Scientist: The target is a YlxR domain-containing protein from Bacillota: MKKTRKIPQRKCVGCGEQKSKFDLIRVVKTKENQIFIDRTGKLNGRGAYLCDDLNCLEKAIKTKALNRSFEMEIDEKTYENLREEIHK

The starting nanobody is: QLQLVESGGGLVQPGGSLRLSCEASGFTFSDYTNYWYRQAPGKQRELVAFITYSGKAWYADSVKGRFTISRDNAKNTVYLQMNSLRPEDTAIYYCVTKRYDYGTYTEYWGKGTPVTVSS

Computed backbone of the complex, before any changes:
């Protein structure tokens, strides 16, 4: 019999839904204030989570949810890089 | 002054093709992600496709394999090639650019170009 472990839940900062963190994409802010997609889930830094859905990223940008999660102003170039990285 | 002008819509039979164009003035398309949205009568707007500043394309599942987004940087123009059109593709199609400058979020929308797919 396997040990049963609770799967950590996270809220998508775009749509607000709670999901297993394994069903979400992690956006990381490093201590150097670099922001990008963390597909490993293991990079050091503050994490924010999104559905794997560009609509959720666009909503997070429109509502400034990422600015609030990371407590910084995020520039257009960083948002454009996130759009490119979230695309597979 | 930023303007987006769509063209190329019209009436087409199922299985047909149309090519939509969006020309920008007042800014350079290649610096931004450029989007096509559509809105069918009685429906909410939905994202159809986008092309990133580096030229990578994304498509909604409903159009993947049938629609192709592209950009001609020399003409500051984005295209949507729509093949194998279906009645459910009937909508007004909008060219969109979204900007986040100095804490201000702004969306620029064209006036839209209507597409009707009907027998």

Colleague: Every structure and binding outcome here is a computed prediction, not a measurement.

Scientist: Numbering sequentially along each chain, what does swapping the binder's Thr33 to Val in CDR1 do?

Colleague: Predicted binding is weaker. Neither design can be placed reliably on the target, so contacts cannot explain why. Thr33 stays.

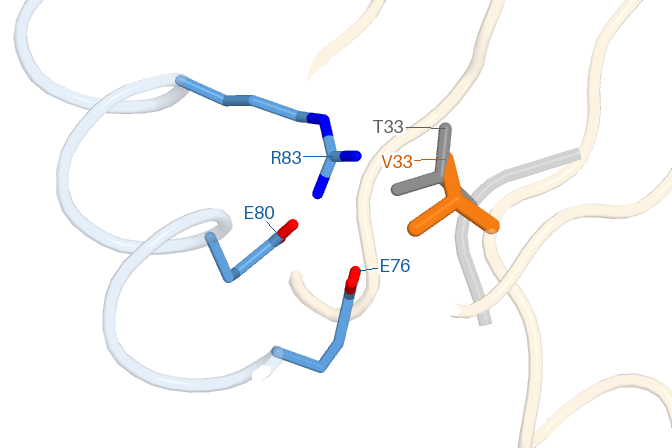
Thr33 to Val, with the old binder overlaid on the new pose: old side chain gray, new orange, and target Glu76, Glu80 and Arg83 blue. Dashes in these pictures mark polar contacts in a single prediction; the text follows the consensus of the predictions, so the two can differ.

Scientist: What about Asp101 to Thr in CDR3?

Colleague: Predicted affinity is far higher, and this variant becomes the incumbent. A credible pose appears, with Thr101 just grazing the target's Glu76. The benefit may come from removing a negative charge beside that glutamate.

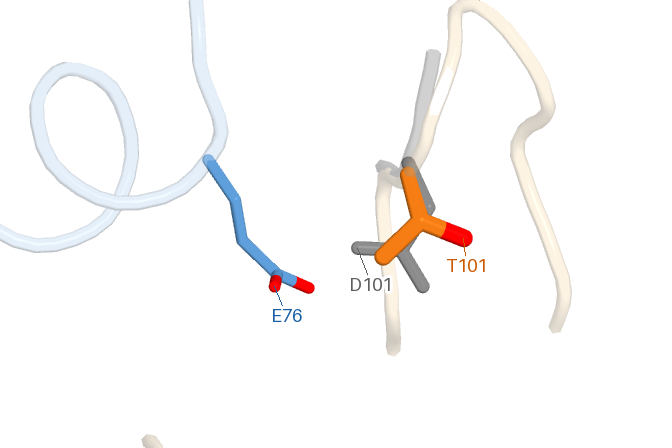
Asp101 to Thr, with target Glu76.

Scientist: And Tyr53 to Val in CDR2?

Colleague: It is far inferior by the score. Tyrosine rests against target Glu80 and Glu84 and hydrogen-bonds to Asn81. With valine, probably too short to substitute, the docking becomes uncertain.

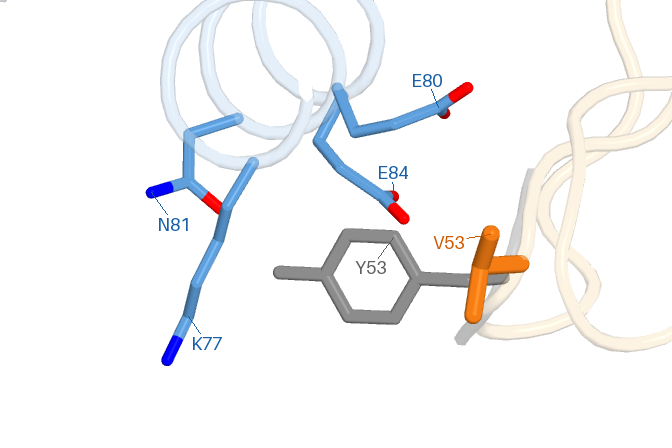
Tyr53 to Val, with target Glu80, Asn81 and Glu84.

Scientist: How does Phe50 to Trp in CDR2 fare?

Colleague: Predicted binding is stronger, so the swap carries forward. Either ring lies against the target's Leu54, and the larger may cover it better. Elsewhere, binder Tyr32 gains contact with target Glu80, and binder Tyr100 with target Ile61, while binder Lys98 trades its salt bridge to target Glu58 for packing. Those adjustments may contribute too.

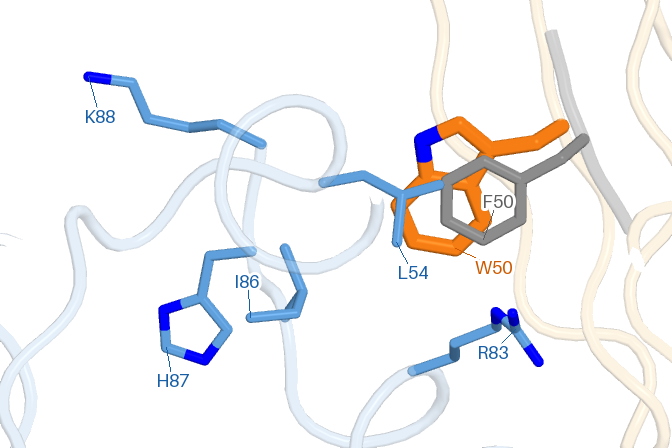
Phe50 to Trp, with target Leu54, Arg83 and Lys88.

Scientist: What happens with Tyr105 to Lys in CDR3?

Colleague: Predicted affinity is much lower. The tyrosine ring leans on target Ile61 and Lys62, whereas the variant has no dependable pose. Lysine lacks that flat surface and may also be repelled by Lys62.

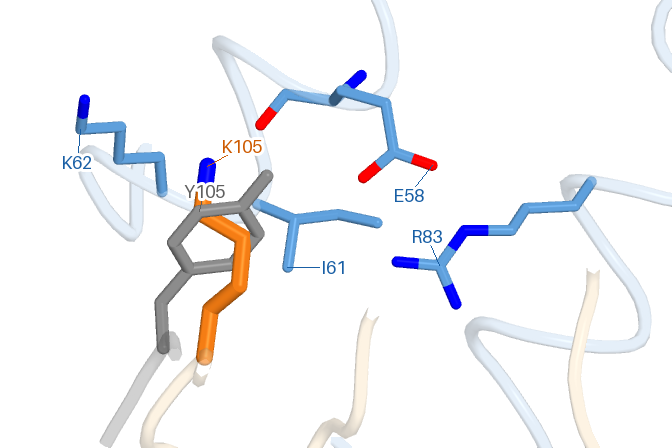
Tyr105 to Lys, overlaid on the incumbent's pose, with target Ile61 and Lys62.

Scientist: And Tyr105 to His?

Colleague: Predicted binding is far weaker, and the placement is unreliable. Histidine keeps a ring, but perhaps one too small and polar for the target's Ile61 and the hydrocarbon stem of Lys62.

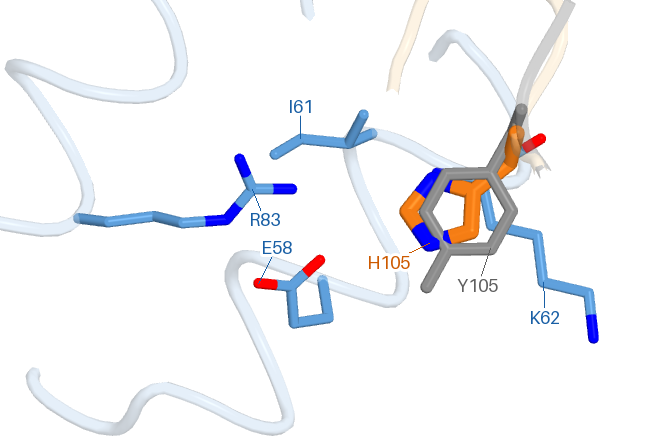
Tyr105 to His, overlaid on the incumbent's pose, with target Ile61 and Lys62.

Scientist: What about Tyr105 to Phe?

Colleague: By the score it is inferior, though less so than lysine or histidine. Phenylalanine preserves the packing against target Ile61 and Lys62, suggesting that the ring does much of the work. The contacts do not explain why tyrosine's hydroxyl helps.

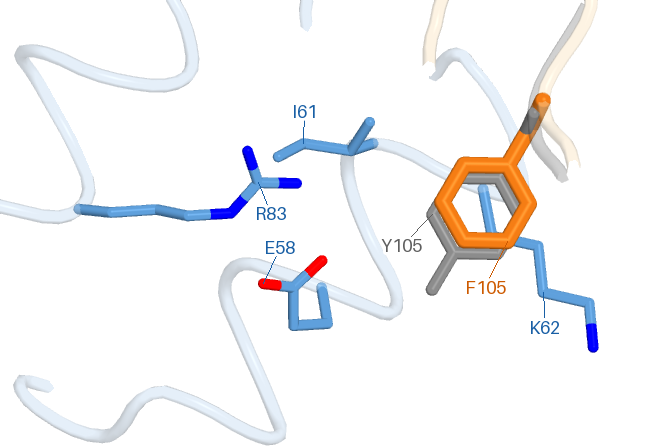
Tyr105 to Phe, with target Ile61 and Lys62.

Scientist: How does Arg99 to Lys in CDR3 compare?

Colleague: Its predicted affinity is far lower. Arginine lies along the target's Glu76 and forms a salt bridge with it, while lysine leaves the pose unresolved. Both are positive, so arginine's reach or broad guanidinium group probably matters.

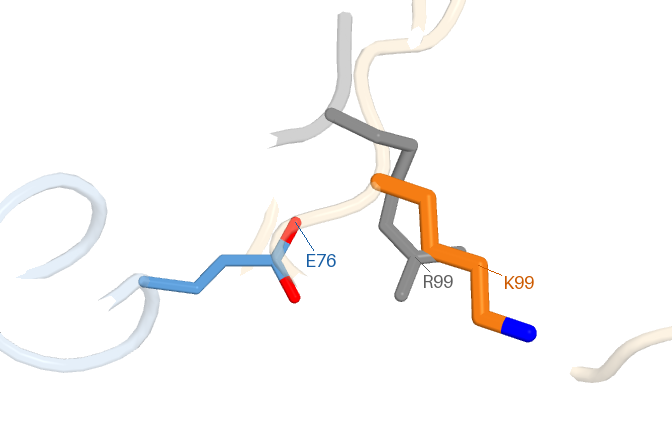
Arg99 to Lys, overlaid on the incumbent's pose, with target Glu76.

Scientist: What does Thr52 to His do in CDR2?

Colleague: It makes predicted binding much weaker. Threonine nestles against target Glu84 and hydrogen-bonds to it. The variant has no convincing placement, possibly because the ring crowds that spot.

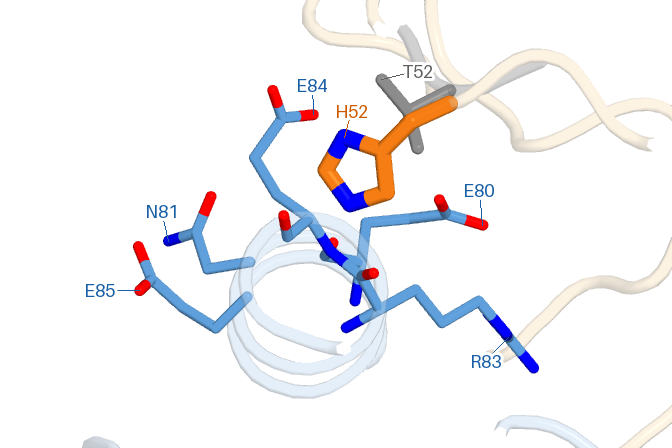
Thr52 to His, overlaid on the incumbent's pose, with target Glu80, Arg83 and Glu84.

Scientist: And Tyr53 to Arg, next door?

Colleague: That variant is far inferior by the score. Tyrosine's contacts with target Glu80, Asn81 and Glu84 give way to a hydrogen bond from arginine's backbone to Glu84, and the pose shifts. Binder Tyr35 and Trp50 gain hydrogen bonds to target Glu76 and Glu58, respectively, but binder Tyr32 and Tyr35 lose packing. Even beside glutamates, positive charge seems a poor substitute for this ring.

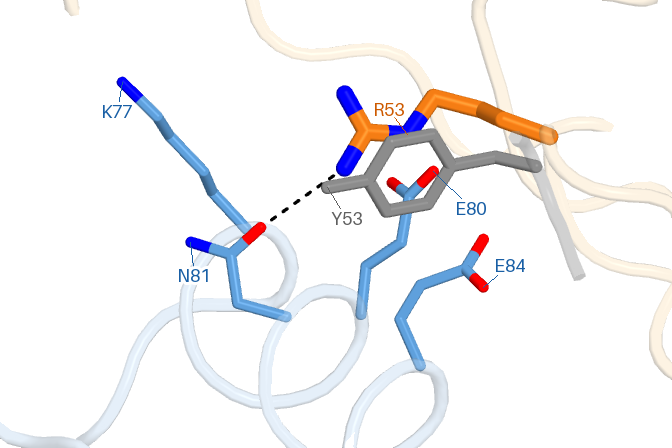
Tyr53 to Arg, with target Glu80, Asn81 and Glu84.

Scientist: What comes of Lys56 to Asn in CDR2?

Colleague: Much lower predicted affinity. Lysine hydrogen-bonds to the target backbone at Glu84 and Ile86. Asparagine bonds only to Glu84, presumably lacking the reach to bridge them.

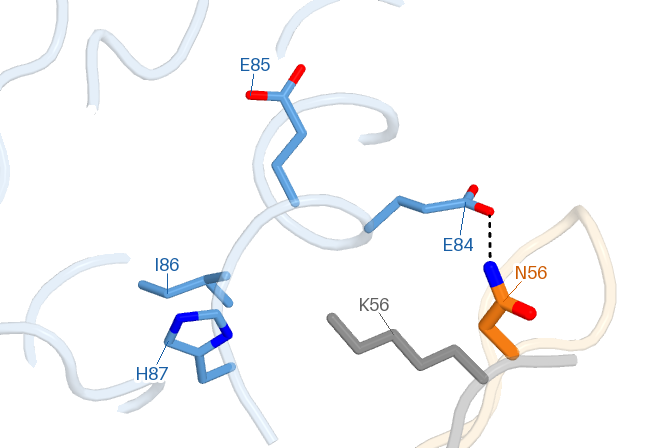
Lys56 to Asn, with target Glu84 and Ile86.

Scientist: How about Tyr100 to Leu in CDR3?

Colleague: Predicted binding is far weaker, with no trustworthy pose. Tyrosine fits against target Ile61, Glu73 and Tyr79 and hydrogen-bonds to Asn67 and Glu73, while its backbone bonds to Glu76. Leucine probably cannot replace that combination of broad ring and polar tip.

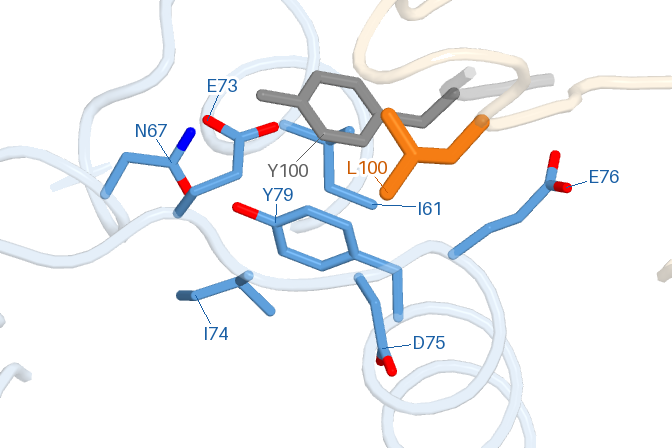
Tyr100 to Leu, overlaid on the incumbent's pose, with target Ile61, Asn67, Glu73 and Tyr79.

Scientist: Back in CDR2, what about Thr52 to Asn?

Colleague: It is greatly inferior by the score, and its docking is uncertain. Asparagine can hydrogen-bond too, so the fit against target Glu84 may depend on threonine's compact shape and hydroxyl position.

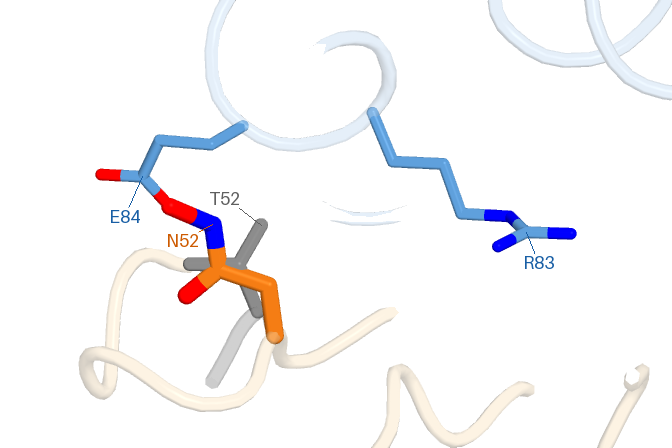
Thr52 to Asn, with target Arg83 and Glu84.

Scientist: And Lys98 to His in CDR3?

Colleague: Modelled affinity is far lower. Lysine rests against the target's Glu58, but the variant finds no clear placement. Histidine is shorter and mostly neutral, which may suit that acidic neighbour poorly.

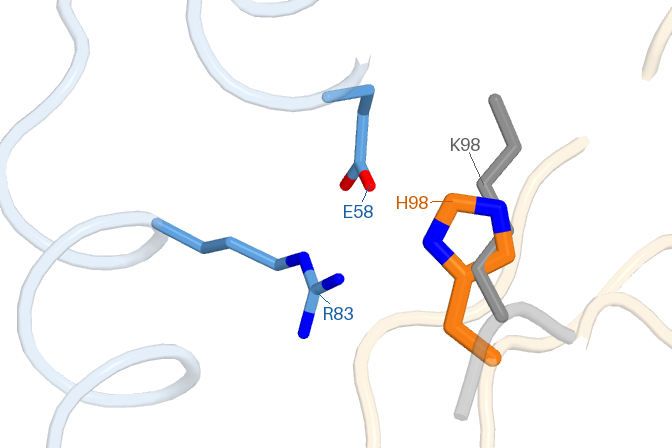
Lys98 to His, overlaid on the incumbent's pose, with target Glu58 and Arg83.

Scientist: What does Tyr105 to Val give?

Colleague: Much weaker predicted binding, and no reliable pose. Valine is hydrophobic, but probably too small to span target Ile61 and Lys62 as tyrosine and phenylalanine do.

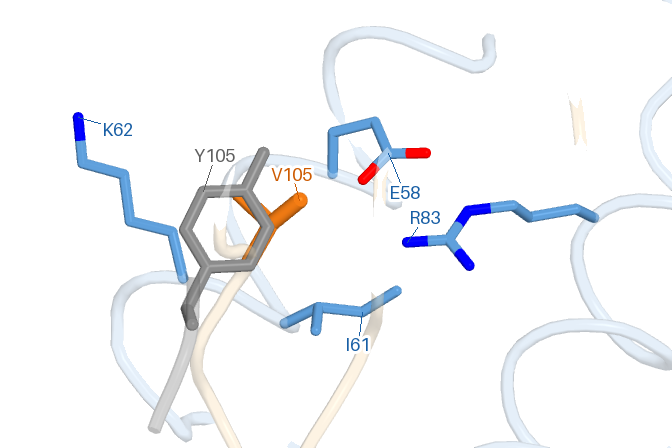
Tyr105 to Val, overlaid on the incumbent's pose, with target Ile61 and Lys62.

Scientist: How does Tyr32 to Asn in CDR1 fare?

Colleague: Predicted binding is essentially unchanged, and the incumbent stays. Tyrosine sits against target Glu76 and Glu80, which asparagine only brushes, and binder Tyr100 loses its backbone hydrogen bond to target Glu76. Those interactions appear dispensable here.

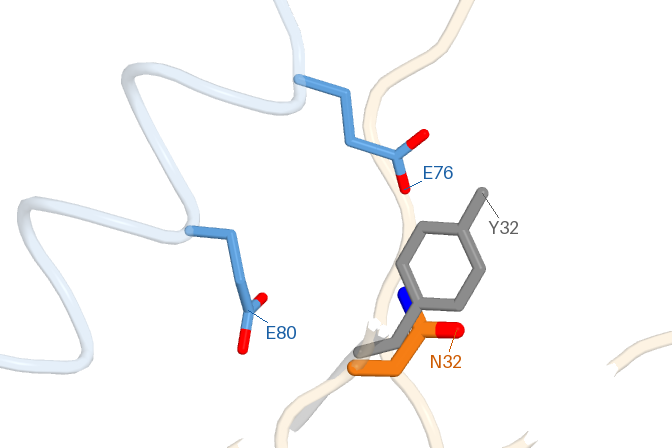
Tyr32 to Asn, with target Glu76 and Glu80.

Scientist: And Lys56 to Tyr in CDR2?

Colleague: The variant is far inferior by the score and cannot be placed with confidence. A rigid ring probably cannot mimic the way lysine's flexible, charged tip reaches the target backbone at Glu84 and Ile86.

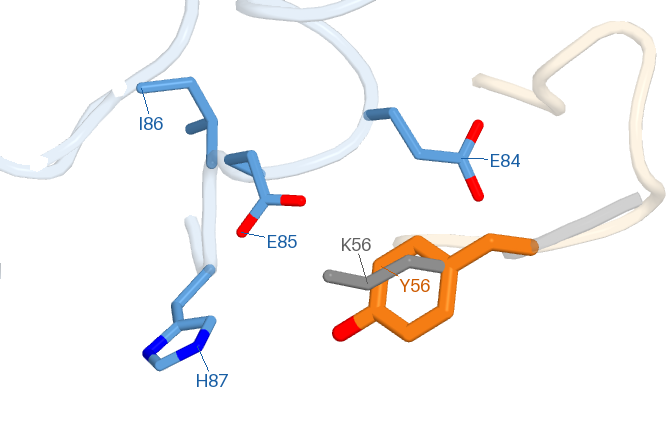
Lys56 to Tyr, overlaid on the incumbent's pose, with target Glu84 and Ile86.

Scientist: What about Trp58 to Arg in CDR2?

Colleague: Predicted affinity is higher, making this the incumbent. Tryptophan leans on target Lys88, whereas arginine lies against His87 and hydrogen-bonds to the backbone of Ile86. The binder's framework residue Leu47 also gains contact with target Leu54. A long hydrogen-bond donor seems to suit this target loop.

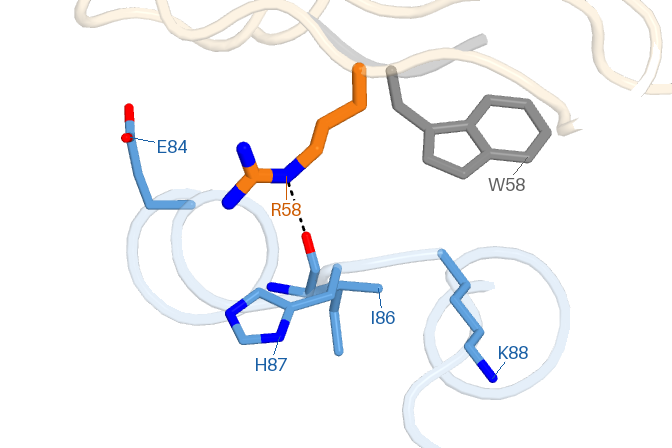
Trp58 to Arg, with target Ile86, His87 and Lys88.

Scientist: Which variant ranks best overall?

Colleague: The one combining Asp101 to Thr, Phe50 to Trp and Trp58 to Arg, with far stronger predicted binding than the start and a confidently modelled interface. Its sequence is: QLQLVESGGGLVQPGGSLRLSCEASGFTFSDYTNYWYRQAPGKQRELVAWITYSGKARYADSVKGRFTISRDNAKNTVYLQMNSLRPEDTAIYYCVTKRYTYGTYTEYWGKGTPVTVSS

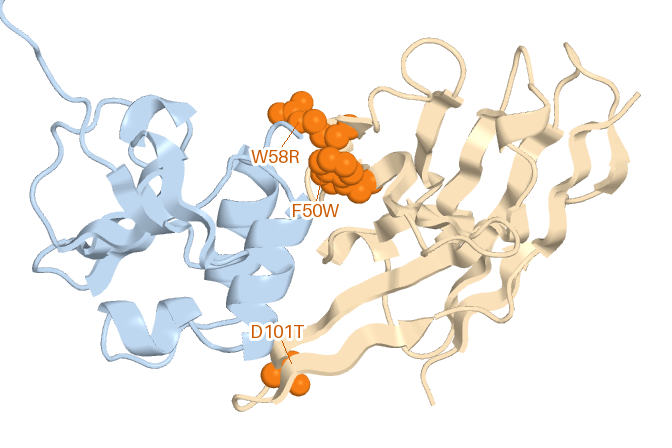
The whole final complex, with the target pale blue, the binder pale orange and side chains that differ from the start as orange spheres.

Scientist: What does this target want from a binder?

Colleague: The predictions favor aromatic packing, hydrogen-bond donors and well-placed positive charges against a largely helical, glutamate-rich surface. In CDR3, that means Lys98 beside target Glu58, Arg99 paired with target Glu76, and neutral threonine rather than aspartate at 101. Tyr100 supplies a ring and hydroxyl for target Asn67, Glu73 and Tyr79, while Tyr105 covers target Ile61 and Lys62.

In CDR2, they favor a large ring at 50 against target Leu54, compact Thr52 and aromatic Tyr53 around target Glu84, and long positive donors at 56 and 58 for the target backbone at Glu84 and Ile86. In CDR1, Thr33 hydrogen-bonds to target Glu80, and Tyr35, for which no swap is tested, to target Glu58 and Arg83. The binder's position 32 tolerates asparagine.

The predictions disfavor giving up the binder's tyrosines at 53, 100 and 105, enlarging Thr52, or assuming that the same charge makes lysine a substitute for Arg99.